A binder to this site on the Stage 0 sporulation protein A homolog has to deal with mixed chemistry. Helices and a strand present methionine, isoleucine, valine and phenylalanine side chains, with glutamines, an aspartate and several arginines close by. Covering the nonpolar surface also takes water away from those polar neighbours, and a nanobody has to balance the two.

The target sequence is: MSIRILIVDDATFMRMMIKNIVTKLGYEVVGEAENGKQAAELYSELKPDLVTMDITMPEMDGIEGVKAIKRIDPNAKIVMCSAMGQQSMVMEAIQSGAMDFIVKPFKQDRIAQAIERVMNR

The starting nanobody is: QVQLVESGGGMVQPGGSLRLSCAASGFSFSNAILSWVRRAPGKGPEWVSTIDDDGSTINYADSVKGRFTISRDNAKNTLYLQMNSLKPEDTALYYCAAYDFIDDEAHWGQGTQVTVSS

Structure prediction before any mutation:
Amino acid sequence: MSIRILIVDDATFMRMMIKNIVTKLGYEVVGEAENGKQAAELYSELKPDLVTMDITMPEMDGIEGVKAIKRIDPNAKIVMCSAMGQQSMVMEAIQSGAMDFIVKPFKQDRIAQAIERVMNR
Amino acid sequence: QVQLVESGGGMVQPGGSLRLSCAASGFSFSNAILSWVRRAPGKGPEWVSTIDDDGSTINYADSVKGRFTISRDNAKNTLYLQMNSLKPEDTALYYCAAYDFIDDEAHWGQGTQVTVSS
Repeated sequence: MSIRILIVDDATFMRMMIKNIVTKLGYEVVGEAENGKQAAELYSELKPDLVTMDITMPEMDGIEGVKAIKRIDPNAKIVMCSAMGQQSMVMEAIQSGAMDFIVKPFKQDRIAQAIERVMNR
Repeated sequence: QVQLVESGGGMVQPGGSLRLSCAASGFSFSNAILSWVRRAPGKGPEWVSTIDDDGSTINYADSVKGRFTISRDNAKNTLYLQMNSLKPEDTALYYCAAYDFIDDEAHWGQGTQVTVSS
């Protein structure tokens, strides 16, 4: 069965880039969200195997998104997507239950490695 | 070549103690943020604790606060987790994770098994 991924980022272009990469790796994108609130709602509906979550988003950011999803499913597997220089925000997300991170701009091998680390643990 | 090797796991009765170690090599340990993460049977990963590069900022999950103590020895490139007052719920494979924001890489060990049963 293919790994089912929910992609969360407020930027349409970034979601498209992540989707193209993960689809090329053989994974299935089952949903897309633009903020942490939508991410939590779709998580409940779609029950994905993994979430990619951007940190900086309007309305509800990625850290609050992690907290919301972990309240729904304490075993949720979440990989943060960060810009360079967001070390403290990534640390806070990990402390809230995120499992790994990827730094923009995205490289296919780094995304593949982060997903593999999470899914094989 | 990066290595993170956890040790110190084992079987212990409820109320017991264990000290985990994570020996690191192949990256700048003193500049990395370090975590312990555990995976109980049939469950997803649970963050346990994080310590910053100089040890001045330390955080714990509520489930372990007051019972576990994270520490690091940058001279020995080693991360520690002192686990006291162990409960059956603490049974898990415990992983060492290093977050290197200079090279934007995360590194994970293979884990050491902790089993708490009466």

All structures and effects of mutations here are computed predictions, and none is measured. Numbering runs sequentially along each chain and follows no antibody scheme.

At the start, the binder's I33 in CDR1 and T50 in CDR2 lie against target M91, while its W47, T50 and N59 gather around target Q95. In CDR3, binder Y99 rests on target I94 and F101, and binder F101 meets target Q87, V90 and F101 (both chains have a phenylalanine at 101). Binder E105 forms a salt bridge with target R110, and the framework reaches target M99, R117 and R121.

The first design combines Y99P and A106L in CDR3. Next to the starting nanobody, it is predicted to bind worse. The tyrosine that covers target I94 and F101 is gone, and an alanine that only grazes target D100, F101 and R117 becomes bulkier. The variant cannot be placed reliably on the target, so its contacts offer no explanation, and neither mutation can be blamed alone. The starting sequence stays.

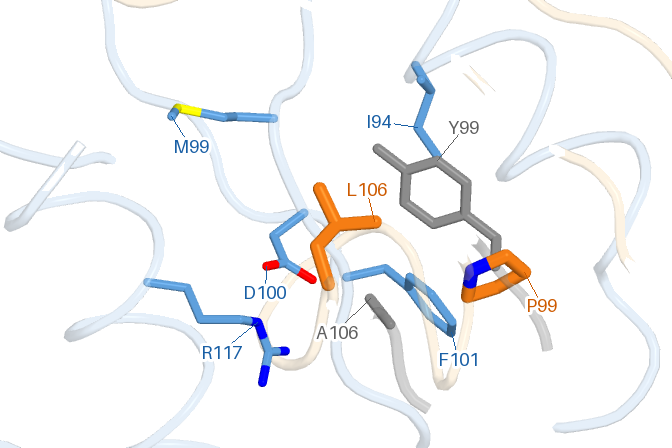
Y99P and A106L are laid onto the earlier pose, with old side chains in gray, new ones in orange, and target I94, M99, D100, F101 and R117 in blue. These views use one predicted model apiece and draw its polar contacts as dashes; the text follows the consensus of the predictions, so the two can differ.

With D104G and A106L, predicted binding comes out far stronger than for the starting nanobody. Binder L106 now lies against target I94, M99, D100 and F101 and makes a backbone hydrogen bond to D100. Binder position 104 gives up its packing against target V103 and its backbone hydrogen bond to R110. The pose shifts too, bringing binder D52 and T57 onto target M91. Plausibly leucine fills a nonpolar space that alanine leaves open while glycine lets the loop adjust, though their shares are not separated. Both are carried forward.

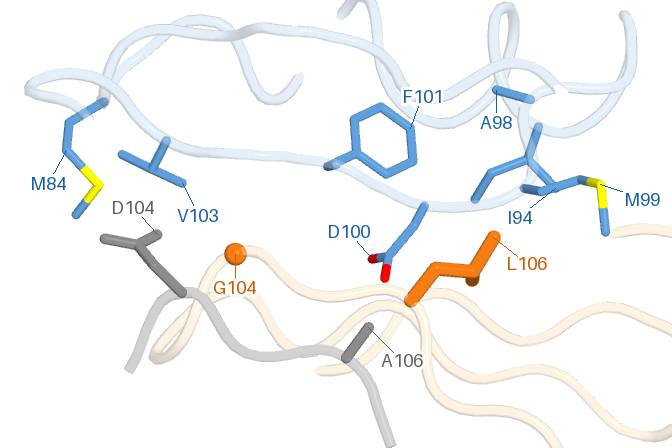
A106L and D104G are shown with target I94, M99, D100, F101 and V103.

The I33Y variant's predicted affinity for the target falls sharply. In the best design so far, this CDR1 isoleucine sits against target V90 and M91, and with tyrosine no dependable pose emerges. A longer ring with a polar tip may not fit where a compact aliphatic group meets the helix. Isoleucine stays.

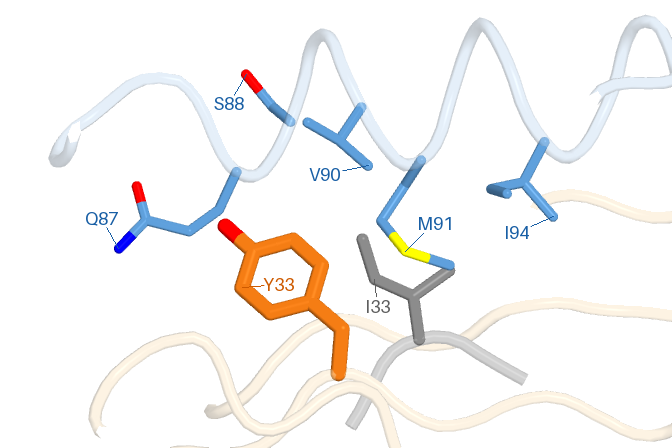
I33Y is shown beside target Q87, V90, M91 and I94.

Carrying Y99L and E105I, the binder is expected to underperform the best design so far by a wide margin. The mutations remove a ring that contacts target V90 and F101 and a carboxylate that now pairs with target R110 and R117. Either loss could matter, and there is no trustworthy model of what replaces them. Neither mutation is kept.

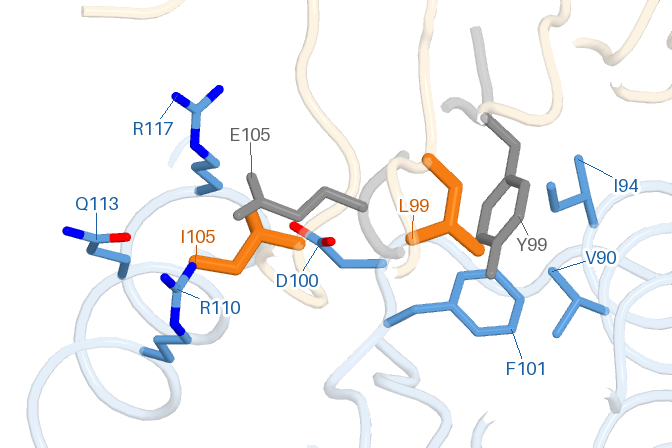
E105I and Y99L are shown with target V90, F101, R110 and R117.

The modelled interaction between the target and the N59R variant suffers badly. This CDR2 asparagine touches target Q95 and hydrogen bonds to it, whereas the arginine variant finds no convincing placement. Arginine can donate hydrogen bonds too, so its length or charge is the likelier difficulty. Asparagine is retained.

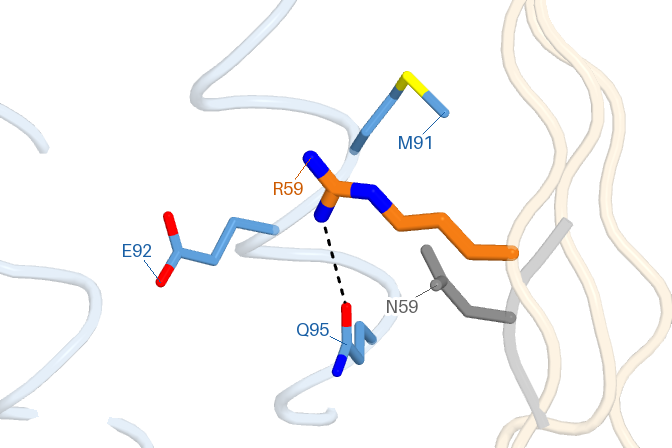
N59R is shown near target M91, E92 and Q95.

Next to the best design so far, the L106Y variant is predicted to bind far worse. The leucine nestles among target I94, M99, D100 and F101, and exchanging it leaves the pose uncertain. I suspect the space cannot take a long, rigid phenol without disturbing the backbone hydrogen bond to target D100. Leucine stays.

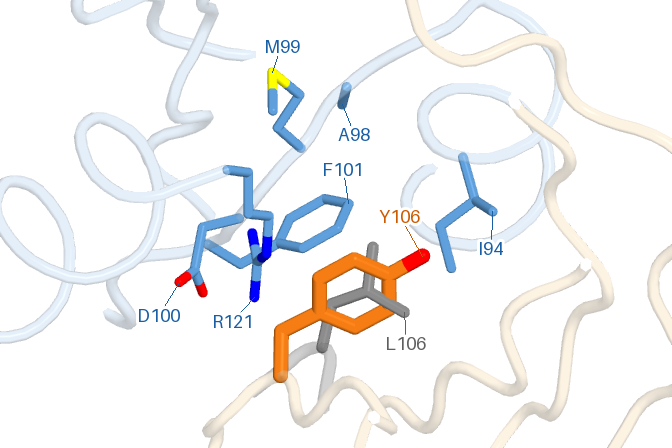
L106Y is shown among target I94, M99, D100 and F101.

With T50D and E105M, computed binding comes out stronger than for the best design so far. In CDR2, D50 keeps threonine's contact with target M91 and adds a hydrogen bond to target Q95, while binder N59 loses its own bond to that glutamine. In CDR3, M105 gives up the salt bridges and lies along target R110, Q113 and R117, and binder L106 gains a backbone hydrogen bond to R117. Arginine has a hydrocarbon stem as well as a charge, which may be why flexible methionine suits it. The gain belongs to the pair, and both are carried forward.

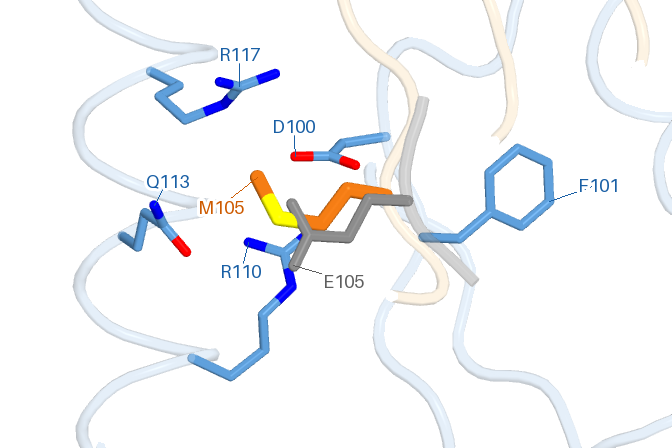
E105M is shown with target R110, Q113 and R117.

The predicted affinity of the variant with F101Q and L106R drops steeply. Binder F101 currently leans on target Q87, and binder L106 covers the patch around target I94 and F101. Both become polar, and no reliable complex results. Burying a charge at 106 is probably costly, but the glutamine could contribute as well. Both are dropped.

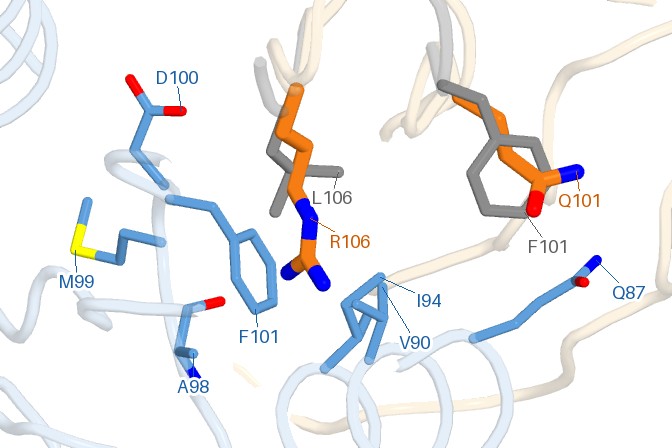
L106R and F101Q are laid onto the earlier pose near target Q87, V90, I94 and F101.

A binder carrying D103R is predicted to fall far short of the best design so far. This CDR3 aspartate only brushes target R110, and the variant has no well-defined pose, so direct contacts do not explain the size of the loss. Repulsion from the target's arginines or a change in loop shape are possibilities. Aspartate remains.

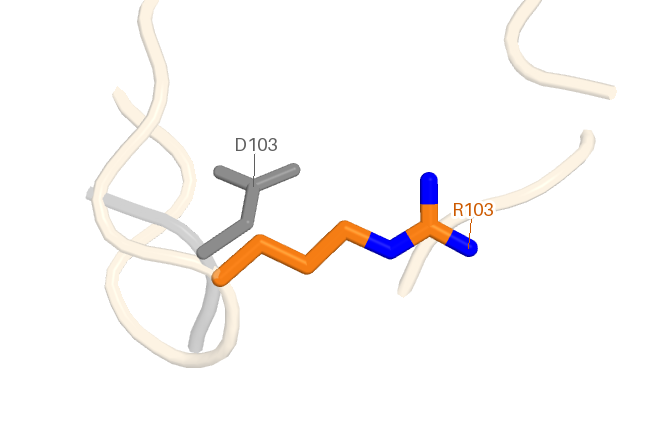
D103R is laid onto the earlier pose, with no target residue close enough to be drawn.

The computed interaction between the target and the variant with I51S and L106V suffers greatly. Binder I51, in CDR2, hardly reaches target M91, so serine there might act through the nanobody's own packing. Valine at 106 is shorter than leucine and branches nearer the backbone, and may not reach target I94 and F101. With two changes and an unsettled pose, these remain guesses. Neither is kept.

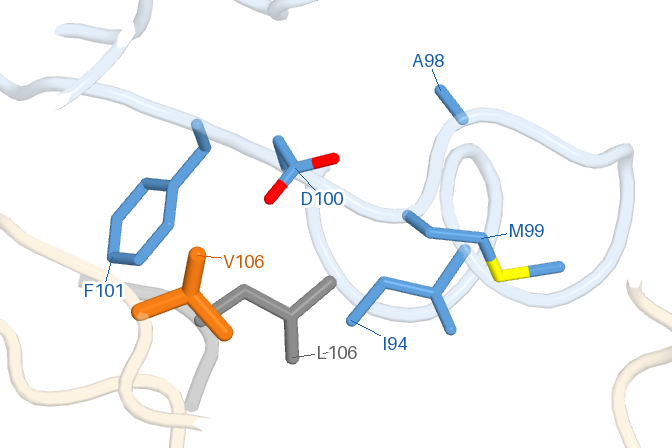
L106V is shown with target I94, M99, D100 and F101.

Next to the best design so far, the D50R variant is expected to bind much worse. The aspartate fits against target M91 and hydrogen bonds to Q95, while arginine yields no credible pose. Threonine and aspartate are both accommodated here, which suggests that a long, positive side chain is a poor match for the space. D50 stays.

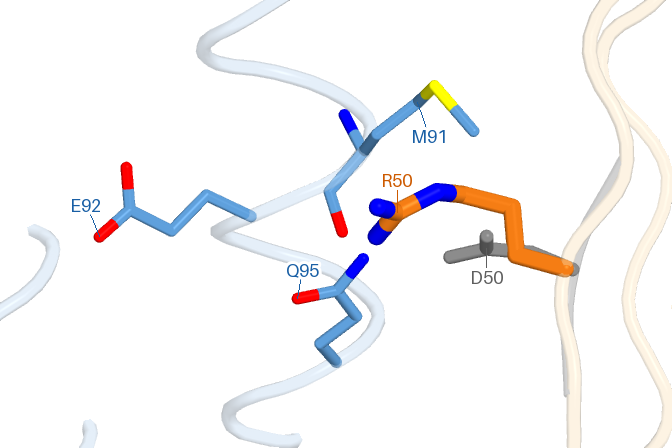
D50R is laid onto the earlier pose beside target M91, E92 and Q95.

With F101N and L106G, predicted binding comes out far weaker than for the best design so far. Glycine removes the whole side chain that covers target I94, M99 and F101, and asparagine replaces the ring beside target Q87. The complex is no longer well defined, plausibly because CDR3 has lost so much nonpolar surface. Both mutations are discarded.

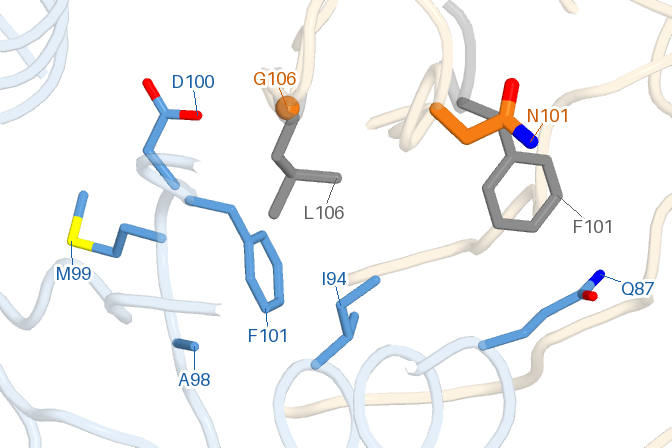
L106G and F101N are laid onto the earlier pose with target Q87, I94, M99 and F101.

For the variant with Y99L and F101T, modelled affinity decreases greatly. CDR3 loses two rings at once, one against target V90 and F101 and the other against target Q87, and the smaller replacements cannot be placed with confidence. Both designs containing Y99L fare badly, but each has a second mutation that could be responsible. The best design so far is unchanged.

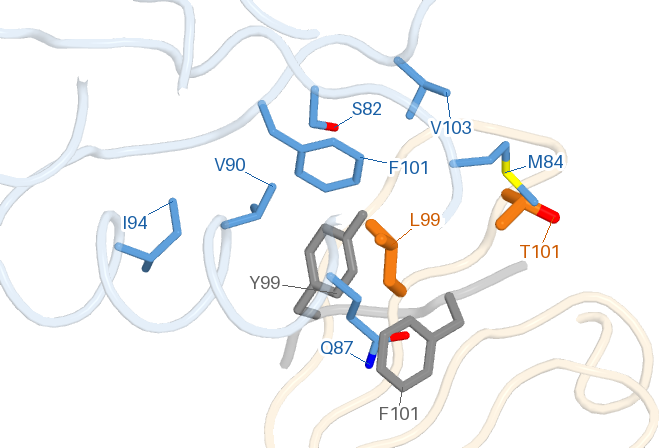
Y99L and F101T are shown with target Q87, V90, I94 and F101.

Carrying Y99P alone, the binder is predicted to outperform the best design so far. Proline keeps the contact with target F101 and lets go of V90, while binder F101 now reaches target V90, M91 and F101 as well as Q87. In the framework, G42 and G44 gain backbone hydrogen bonds to target N75, and P45 returns to target M99. Proline may hold CDR3 in a shape that seats the nearby ring better. It was also part of the unfavorable first design, which lacked D104G, T50D and E105M, so its value seems to depend on context. This time it is carried forward.

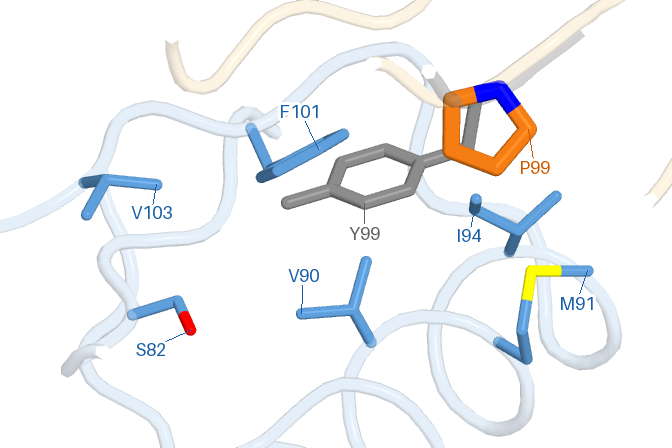
Y99P is shown with target V90, M91, I94 and F101.

The predicted interaction between the target and the variant with N59R and F101I suffers heavily. Binder N59 by now only skims target Q95, but binder F101 spans target Q87, V90, M91 and F101, which a branched side chain may struggle to do. No firm pose is found. Since N59R was already harmful alone, this says little about isoleucine, and neither is kept.

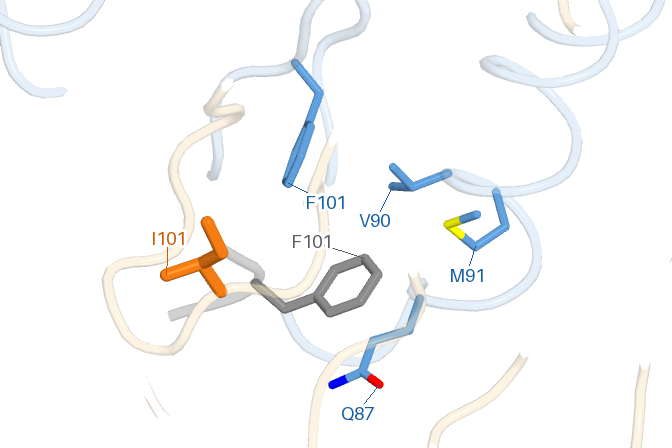
F101I is laid onto the earlier pose among target Q87, V90, M91 and F101.

With D50S and F101L, computed binding comes out much weaker than for the best design so far. Serine may be too short to keep aspartate's hydrogen bond to target Q95, and leucine lacks the flat face that phenylalanine offers target V90, M91 and F101. The modelled complex is too uncertain to distinguish these explanations, and both mutations are set aside.

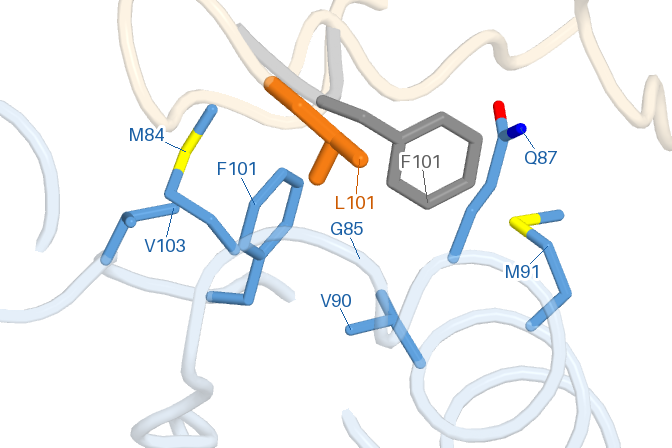
F101L is shown with target Q87, V90, M91 and F101.

The expected affinity of the variant with P99Y and F101Y falls a long way, and its pose is unresolved. Restoring tyrosine at 99, beside target F101, undoes an earlier gain, but that sequence had a defined pose while binder 101 was phenylalanine. This points to the added hydroxyl at 101, which may be hard to accommodate near target V90 and M91. Neither mutation is adopted.

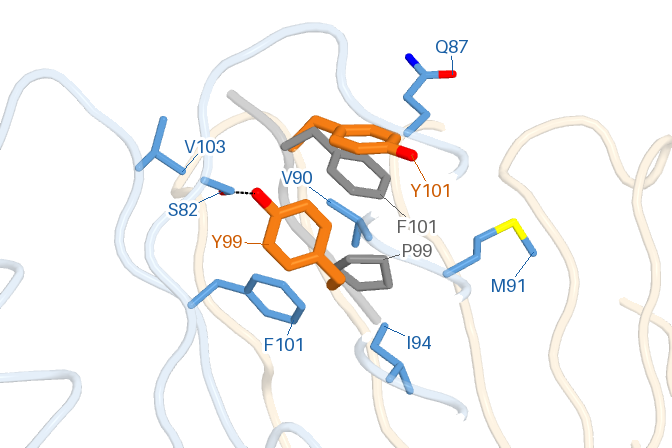
F101Y and P99Y are shown with target Q87, V90, M91, I94 and F101.

The best design overall carries T50D, Y99P, D104G, E105M and A106L. It is predicted to bind far better than the starting nanobody, and its interface is modelled with confidence.

Its sequence is: QVQLVESGGGMVQPGGSLRLSCAASGFSFSNAILSWVRRAPGKGPEWVSDIDDDGSTINYADSVKGRFTISRDNAKNTLYLQMNSLKPEDTALYYCAAPDFIDGMLHWGQGTQVTVSS

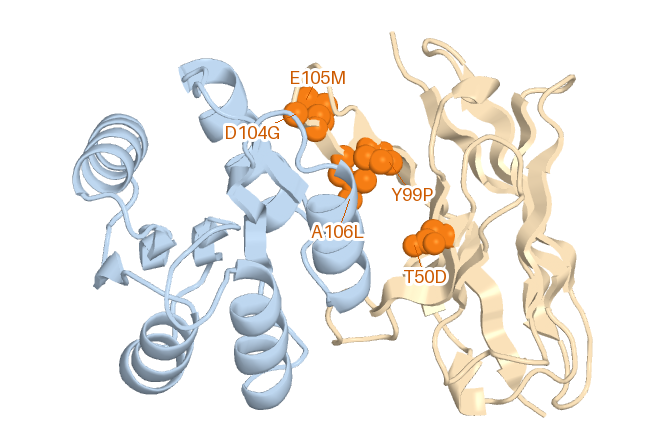
The whole final complex is shown with the target in pale blue, the binder in pale orange, and the side chains that differ from the start as orange spheres.

The predictions favor a binder whose CDR3 covers the target's nonpolar patch with closely fitted side chains. That means leucine at 106, against target I94 and F101 with backbone hydrogen bonds to D100 and R117, and phenylalanine at 101, against target Q87, V90, M91 and F101. Every replacement of either fares far worse, although most come with a second mutation. Around them, the favored loop has glycine at 104, methionine at 105 along target R110 and R117, and, in that setting, proline at 99. Facing the helix, the predictions prefer a compact isoleucine at binder 33 on target M91 and a short hydrogen bond acceptor, aspartate, at binder 50 for target Q95. Framework P45, W47 and W108 add contacts but are untested.

The predictions argue against tyrosine at binder 33 or 106, and probably at 101, and against arginine at binder 50, 59 or 103, even where the residue it replaces makes little contact with the target.